Computed single and paired changes in a nanobody modelled against the Pvc16 N-terminal domain

The target was the Pvc16 N-terminal domain-containing protein from Pseudomonadota.

Target sequence: MAGLAAIHQAGESVVQLLRARRDLMAEQDVLGPVPAGLDISQVGTARLTSAQPPNAGLTICCYSVTRSEQPVARLPAREKADRVSIAVELGYLVVPWASSAAEEHGVLAWAMLELSRYSLLDRSLLAGDAWERDETLQIVPESLATDDLFRIWSALQLRYRLSATFRARVIRLSYGRPETGPPVVATRFGFADADPLTEGTP

Starting nanobody, numbered sequentially from its first residue: DVQLQASGGGSVQAGGSLRLSCVASQNISIFNIVGWYRQVPGSQRERVALIYDDDPKYAGSVEGRFTISRDNAKNSIYLQMNNLKPEDSAVYYCRAAALGSYWGQGTQVTVSS

In silico complex, binder last:
Amino acid sequence: MAGLAAIHQAGESVVQLLRARRDLMAEQDVLGPVPAGLDISQVGTARLTSAQPPNAGLTICCYSVTRSEQPVARLPAREKADRVSIAVELGYLVVPWASSAAEEHGVLAWAMLELSRYSLLDRSLLAGDAWERDETLQIVPESLATDDLFRIWSALQLRYRLSATFRARVIRLSYGRPETGPPVVATRFGFADADPLTEGTP
Amino acid sequence: DVQLQASGGGSVQAGGSLRLSCVASQNISIFNIVGWYRQVPGSQRERVALIYDDDPKYAGSVEGRFTISRDNAKNSIYLQMNNLKPEDSAVYYCRAAALGSYWGQGTQVTVSS
């Protein structure tokens, strides 16, 4: 079961994947039209166009979180009665930014090919500490009708830009029973000091 | 964790040929960049050849003489080195990369004049 940060960390996992691939392909001089310094980041819907990269860039934006009806492939270990859990799927926009059409098209094509190559992210590829050891994230190409893509941009009150979409499946979110205030000792002991999983987090 | 084992090095006279092999402990089809590098003592490791997906690329000093290939069914990467020159003498390392990189331990190639 993934922790509360997992929705954000799913997008960060995709960003880290693309950054690692950009850096390796630049080192090997095989990026073609994609700039070696491509700025890759995740942004929220409120910042999609106002956080435009100053140079060539690619932004990933989670535009939907929906309850999943996907059956659990296996039952988790007996879930404690006091845990709250839900399963969700995430929808993402992928937006290229460049000064020329050739770069814009190349950046988007590169991103879509890389996401197709890496359709399953296991724990070694998942960013952050919200994940259980055996959790995976499936990256699925999404074929939206053109009108649905335009409706996403219209709902954001933004002018349409060239973009693609993908889905991330399935995140089972859970957390323990709420407490009447954080235990001071537990908050100091339970976090990043003992777990350096955040190396490479943007 | 992936282990790469390089072999096929040895001593040859100038103009001779060698074929290097690199065997991976896991399926290498997941690596879309594979290559060979070489290093002489006191220098940095330099790229000799690579395959990006199906597209081979070569350093200028070896183009036309060396051929890189891969055989995914055998989990292997090869470097055919023809018309060897004394300046090709080095330790040759194979590499397989996708997100991280894995390196072989190296195999010595010595070309005498």

All structures were modelled, and every statement about binding is a prediction resting on a score computed for the modelled interface, not a measurement.

1. The first mutant carried I33L in CDR1 and D53Q in CDR2. In the parent sequence, here the starting nanobody, I33 packed against target L24 and Q28, and D53 formed a salt bridge with target R117. Carrying I33L and D53Q, the binder was predicted to be severely impaired in binding relative to the parent, which was kept. Neither new side chain was placed in a confident bound model. D53Q removed the negative charge facing R117, a likely contributor, but the two changes were not separated.

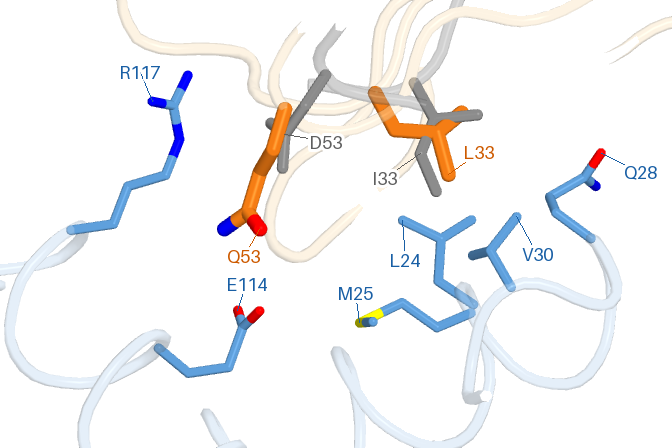
Close-up of I33L and D53Q near target residues L24, Q28 and R117, with the old side chains in gray, the new ones in orange and the target's residues in blue. Each close-up shows one of several predicted models, with close polar atoms joined by dashes; the description keeps to bonds found in a majority of the models.

2. The next mutant carried R95V in CDR3. R95 of the binder formed a salt bridge with target E27. Predicted affinity for the R95V variant went down, and the parent sequence was retained. No reliable bound arrangement was modelled for V95. Valine is uncharged and cannot pair with E27, which probably accounts for at least part of the loss.

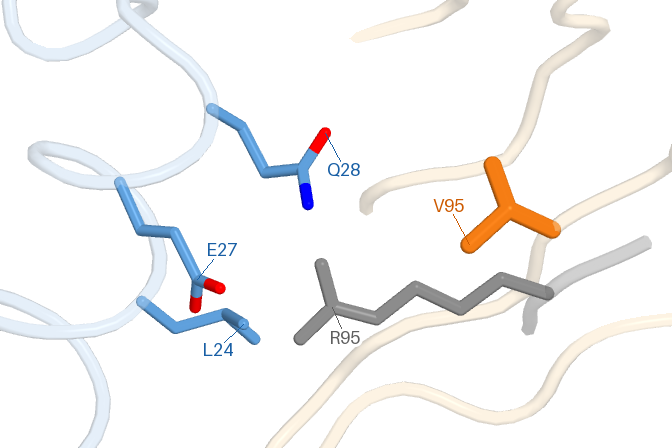
Close-up of R95V near target residues L24, E27 and Q28.

3. L99I exchanged one aliphatic CDR3 residue for another of equal size. L99 had packed against target L17, R21, Y118 and L125. L99I was predicted to improve binding and was carried forward into the parent sequence. I99 kept its contacts with L17, Y118 and L125 but no longer packed on R21. The contact list therefore does not explain the gain; the different branching of isoleucine may have suited this largely hydrophobic patch.

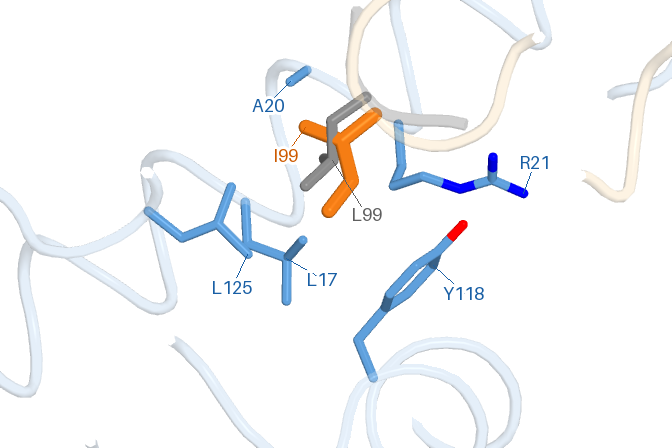
Close-up of L99I near target residues L17, R21, Y118 and L125.

4. N32D in CDR1 and A98I in CDR3 were introduced together. N32 hydrogen-bonded to target R21 and packed on target R117, while the backbone of A98 hydrogen-bonded to R21. By prediction, N32D with A98I was probably a neutral change, and the parent sequence stayed as it was. D32 formed salt bridges with both arginines, and I98 kept the backbone hydrogen bond while adding packing on target Y118. These apparent gains brought no clear predicted benefit, and the pair alone could not show whether one change offset the other.

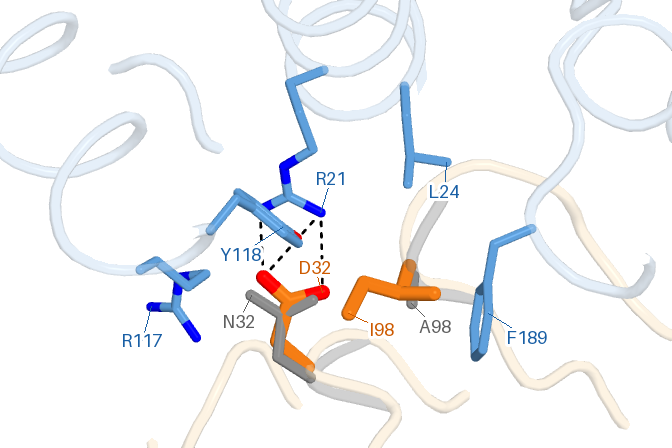
Close-up of N32D and A98I near target residues R21, R117 and Y118, with the old binder laid onto the new pose.

5. Y52F removed a hydroxyl group from CDR2. Y52 had packed on target M25 and V30. The note for Y52F reads: improved affinity for the target, as predicted. The change was carried forward. F52 packed on the same two residues, so no new contact accounted for the result. A plausible reason is that a purely hydrophobic ring was better suited than a hydroxylated one to methionine and valine.

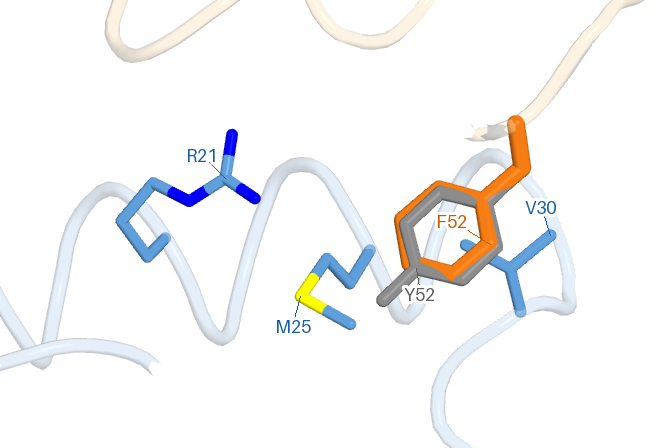
Close-up of Y52F near target residues M25 and V30, with the old binder laid onto the new pose.

6. F52G was then tested at the same position, where F52 of the parent sequence packed on target M25 and V30. Carrying F52G, the binder was predicted to be greatly impaired in binding relative to the parent, which was kept. G52 had no confidently modelled position at the interface. Glycine has no side chain with which to cover M25 and V30, and this probably explains the loss.

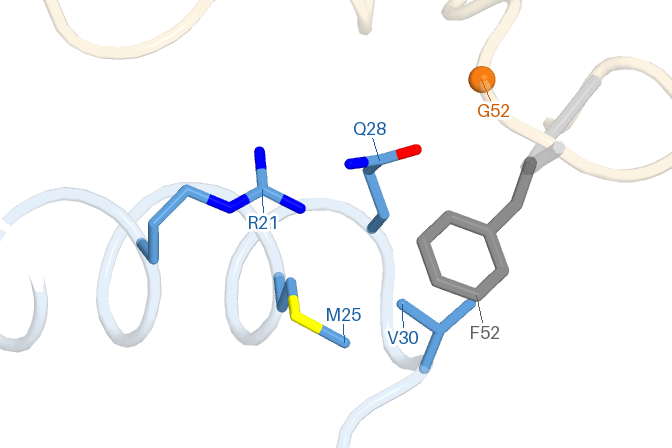
Close-up of F52G near target residues M25, Q28 and V30.

7. This mutant combined F31Y in CDR1 with S101M in CDR3. F31 had no lasting contact with the target, and S101 made only a marginal one with target L24. Predicted affinity for the F31Y, S101M variant went down sharply, and neither change was kept. Y31 still lacked a lasting contact, and M101 only grazed target E27. The contacts do not explain so large a drop, nor do they show which change was responsible.

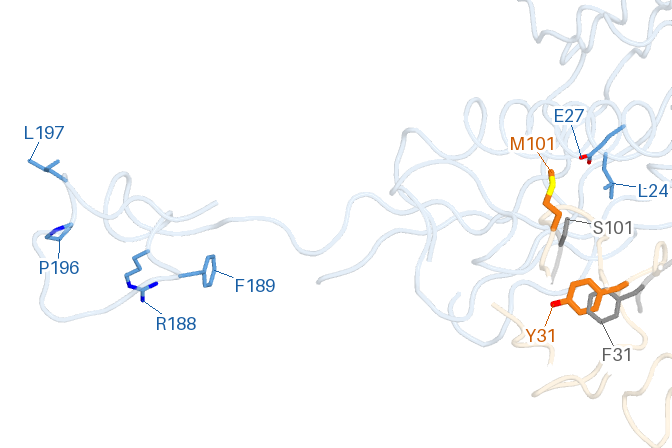
Close-up of F31Y and S101M near target residues L24, E27 and F189.

8. Y102D replaced an aromatic residue near the end of CDR3 with an acidic one. Y102 had made no stable contact with the target. Y102D was predicted to weaken binding severely, and the parent sequence was retained. D102 was not confidently placed in a bound model. With no target contact to lose, the interface offers no direct explanation; the swap from a large aromatic to a small charged side chain may have disturbed the binder itself.

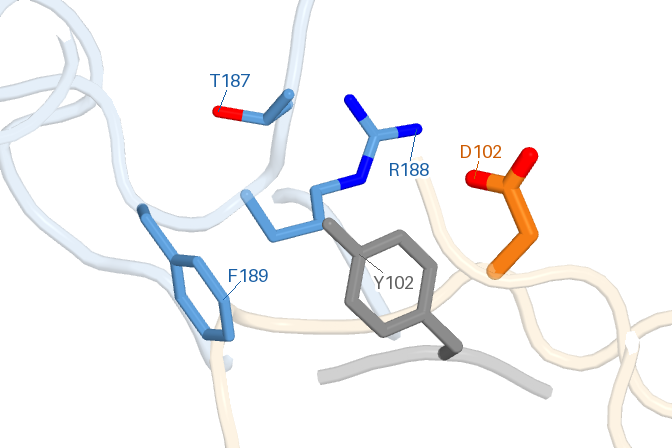
Close-up of Y102D near target residues T187, R188 and F189, with the variant laid onto the earlier design's pose.

9. A98S placed a small polar side chain in CDR3, where the backbone of A98 hydrogen-bonded to target R21. By prediction, A98S was probably a neutral change, and it was not adopted. S98 kept the backbone hydrogen bond and also packed on target Y118, within a somewhat shifted pose. Because the bond to R21 came from the backbone, it probably depended little on which small side chain was present.

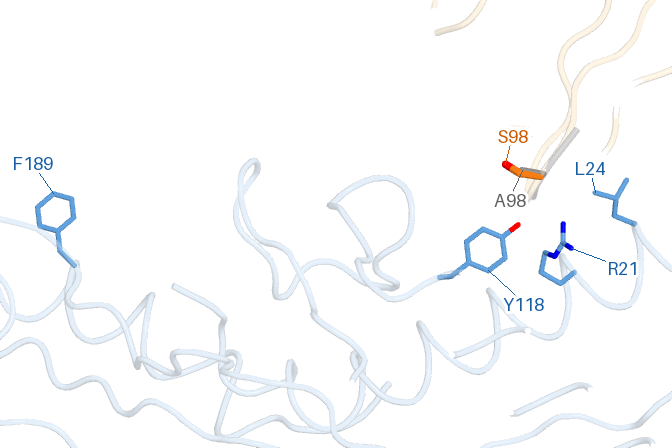
Close-up of A98S near target residues R21, L24 and Y118.

10. N32D was tested alone, on a parent sequence that now contained both I99 and F52. N32 hydrogen-bonded to target R21 and packed on target R117. The note for N32D reads: improved affinity for the target, as predicted. The change was carried forward. D32 formed salt bridges with R21 and R117 and still packed on R117, although the pose shifted. A negative charge facing two positive ones is the likely reason for the gain.

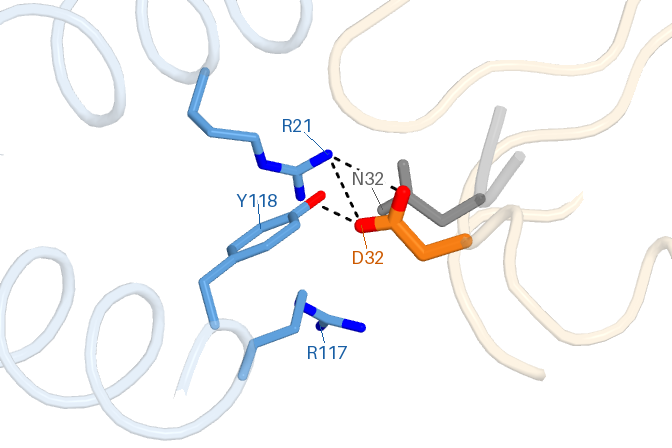
Close-up of N32D near target residues R21, R117 and Y118.

11. F52M in CDR2 was paired with R95Y in CDR3. F52 packed on target M25 and V30, and R95 formed a salt bridge with target E27. Carrying F52M and R95Y, the binder was predicted to be impaired in binding relative to the parent, which was kept. M52 held the same two contacts, while Y95 gave up the salt bridge and instead hydrogen-bonded to and packed on target Q28. The pose shifted, I99 gained packing on R21, and I33 lost its packing on Q28. Losing the charge pair with E27 may have contributed, but the changes were not separated.

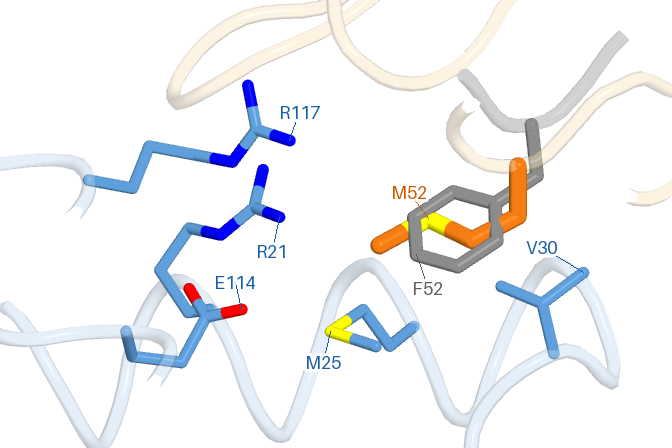
Close-up of F52M and R95Y near target residues M25, V30 and R117.

12. I99F and G100R altered neighbouring CDR3 residues. I99 packed on target L17, Y118 and L125, whereas G100 had no lasting contact. Predicted affinity for the I99F, G100R variant went down, and the parent sequence was retained. In a shifted pose, F99 packed on target Q16, L17, A20 and L125 but lost Y118, and R100 made only slight contact with S124. The larger ring may have fitted the patch less well, though R100 could equally have been at fault.

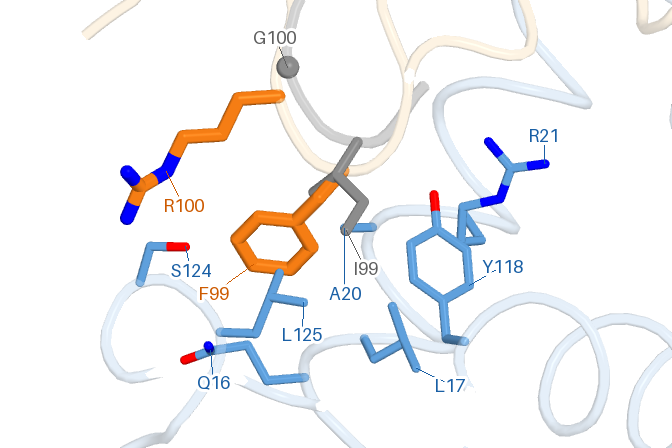
Close-up of I99F and G100R near target residues L17, Y118, S124 and L125.

13. R95F replaced the arginine that formed a salt bridge with target E27. R95F was predicted to have no appreciable effect on binding, and it was not adopted. F95 packed on target Q28. The pose shifted, and binder R47 exchanged its hydrogen bond to the backbone of Q28 for one to the backbone of E27, while also packing on Q28 and forming a salt bridge with target D29. The new packing and the rearranged R47 contacts probably compensated for the lost charge pair.

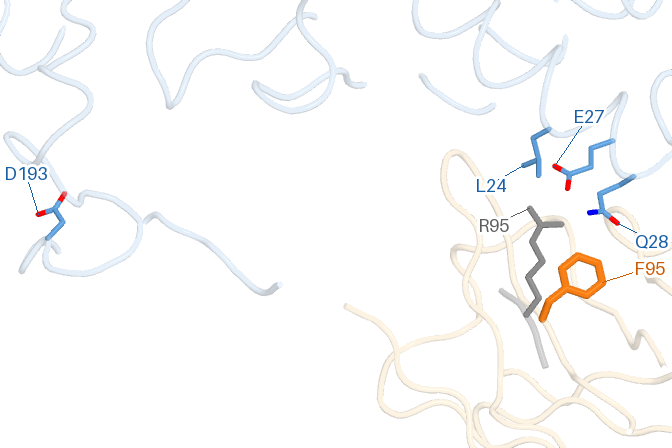
Close-up of R95F near target residues L24, E27 and Q28.

14. F52I exchanged an aromatic residue for a smaller aliphatic one. F52 packed on target M25 and V30. By prediction, F52I was probably a change for the worse, and the parent sequence was kept. I52 packed on V30 and Q28 but not on M25. In the shifted pose, I33 and L50 both lost packing on Q28; R47 moved its hydrogen bond from the backbone of Q28 to that of E27, and the A98 backbone gained one to Y118. The smaller side chain probably covered M25 less well.

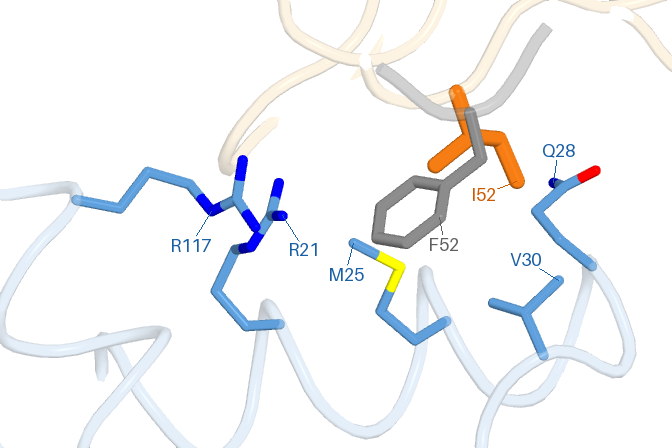
Close-up of F52I near target residues M25, Q28 and V30.

15. S101K introduced a long, positively charged side chain in CDR3, where S101 made no lasting contact with the target. The note for S101K reads: affinity for the target left about as it was, as predicted. The change was not adopted. K101 packed on target L24 and formed a salt bridge with target E27, and the pose shifted. R95 already paired with E27 in the parent sequence, so a second positive charge there may have added little.

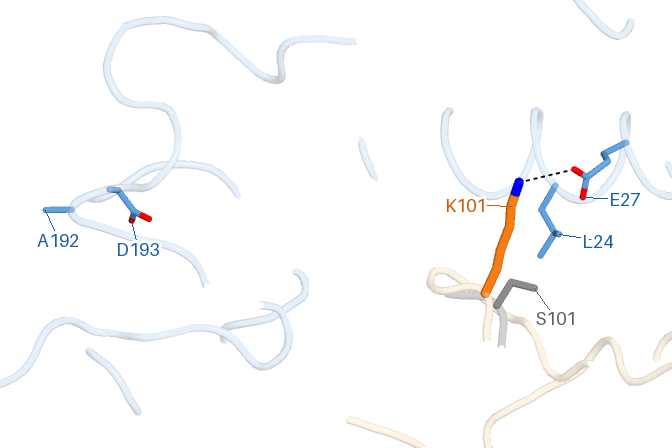
Close-up of S101K near target residues L24, E27 and D193.

16. I33Y placed an aromatic residue in CDR1, where I33 packed on target L24 and Q28. Carrying I33Y, the binder was predicted to be very much impaired in binding relative to the parent, which was kept. Y33 packed on the same two residues, and R47 gained hydrogen bonds to the backbone of E27 and to Q28, but L50 lost its packing on Q28 as the pose shifted. These contacts only partly explain the size of the drop; the bulkier side chain was perhaps poorly accommodated.

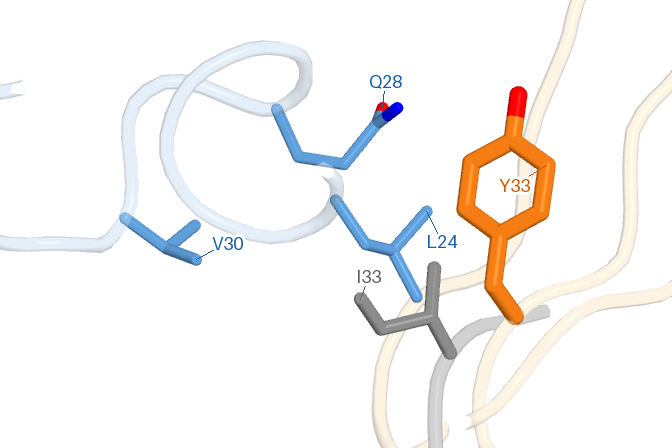
Close-up of I33Y near target residues L24, Q28 and V30.

17. D32G removed the acidic side chain that formed salt bridges with target R21 and R117 and packed on R117. Predicted affinity for the D32G variant went down, and the parent sequence was retained. G32 made only slight contact with R21 and Y118. The pose shifted: I30 gained packing on L125, and F52 on L24 and Q28, while Y37 and R47 lost hydrogen bonds involving Q28 and A97 lost its packing on L24. Loss of the negative charge between two arginines is the likely main cause.

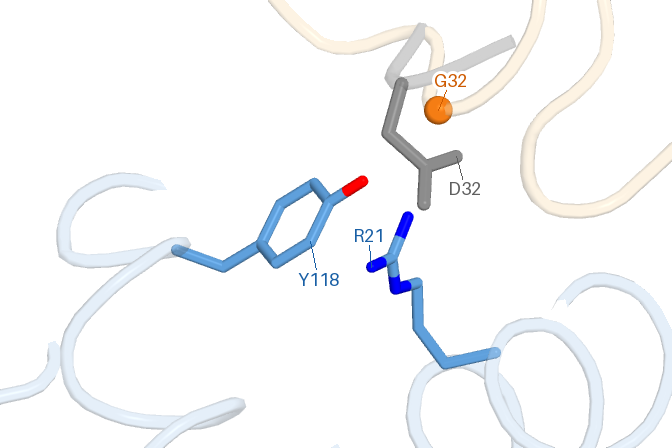
Close-up of D32G near target residues R21 and Y118, with the old binder laid onto the new pose.

18. R95F was combined with S101R, both in CDR3. R95 formed a salt bridge with target E27, and S101 made no lasting contact. Together, R95F and S101R were predicted to improve binding, and both were carried forward. F95 packed on target Q28, while R101 packed on L24 and took over the salt bridge with E27. In the shifted pose, R47 hydrogen-bonded to the backbone of E27 rather than that of Q28 and packed on Q28, and I99 regained packing on R21. The pair probably combined ring packing with a retained charge pair. R95F alone had been neutral, but S101R was not tested alone.

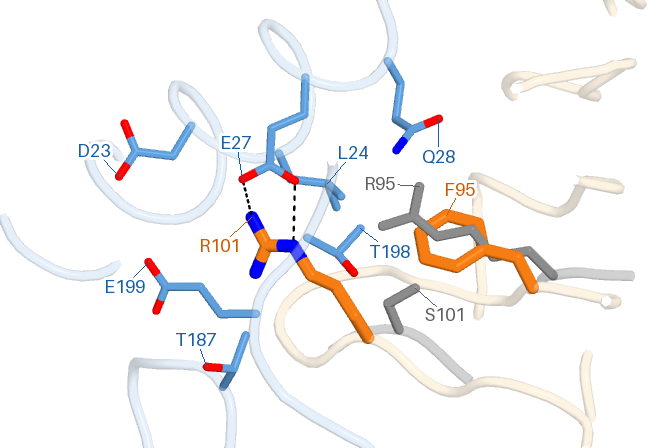
Close-up of R95F and S101R near target residues L24, E27 and Q28.

The last mutant was the overall best by prediction, and its modelled binding was far stronger than that of the starting nanobody. It carried N32D, Y52F, R95F, L99I and S101R.

Final sequence: DVQLQASGGGSVQAGGSLRLSCVASQNISIFDIVGWYRQVPGSQRERVALIFDDDPKYAGSVEGRFTISRDNAKNSIYLQMNNLKPEDSAVYYCFAAAIGRYWGQGTQVTVSS

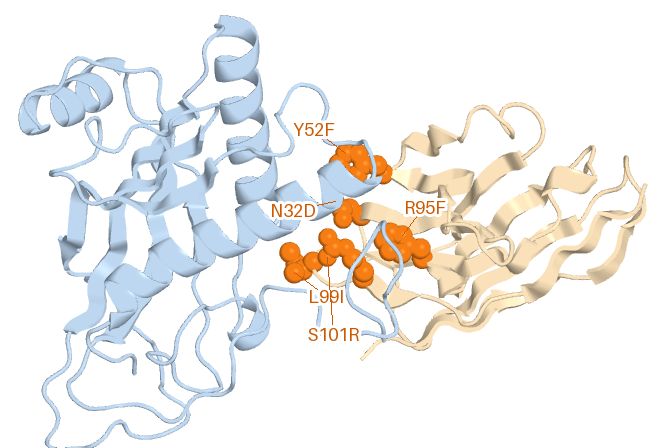
The whole final complex, with the target in pale blue, the binder in pale orange and the side chains that differ from the start as orange spheres.

What this target wants from a binder, as far as the predictions show, is a hydrophobic surface flanked by well-placed charges. At position 32 they favored aspartate, which faces target R21 and R117; glycine there was unfavorable. D53 also pairs with R117 and is best kept, although its replacement was tested only together with I33L. At position 33 isoleucine was preferred: tyrosine was strongly disfavored, and leucine was seen only in the failed pair with D53Q.

Position 52 favored phenylalanine against target M25 and V30. Tyrosine and isoleucine ranked lower, glycine much lower, and methionine remains uncertain because it was tested only with R95Y. At position 99 isoleucine was favored over leucine against the patch around L17 and Y118; phenylalanine was tested only alongside G100R. Position 98 contributes mainly through its backbone and tolerated serine.

Target E27 favored a positive partner, which could come from position 95 or 101. The best prediction placed phenylalanine at 95, over Q28, and arginine at 101, while valine at 95 was unfavorable. Finally, a lack of target contact did not make a residue free to change: Y102D was strongly disfavored, as was F31Y with S101M, for reasons the contacts do not reveal.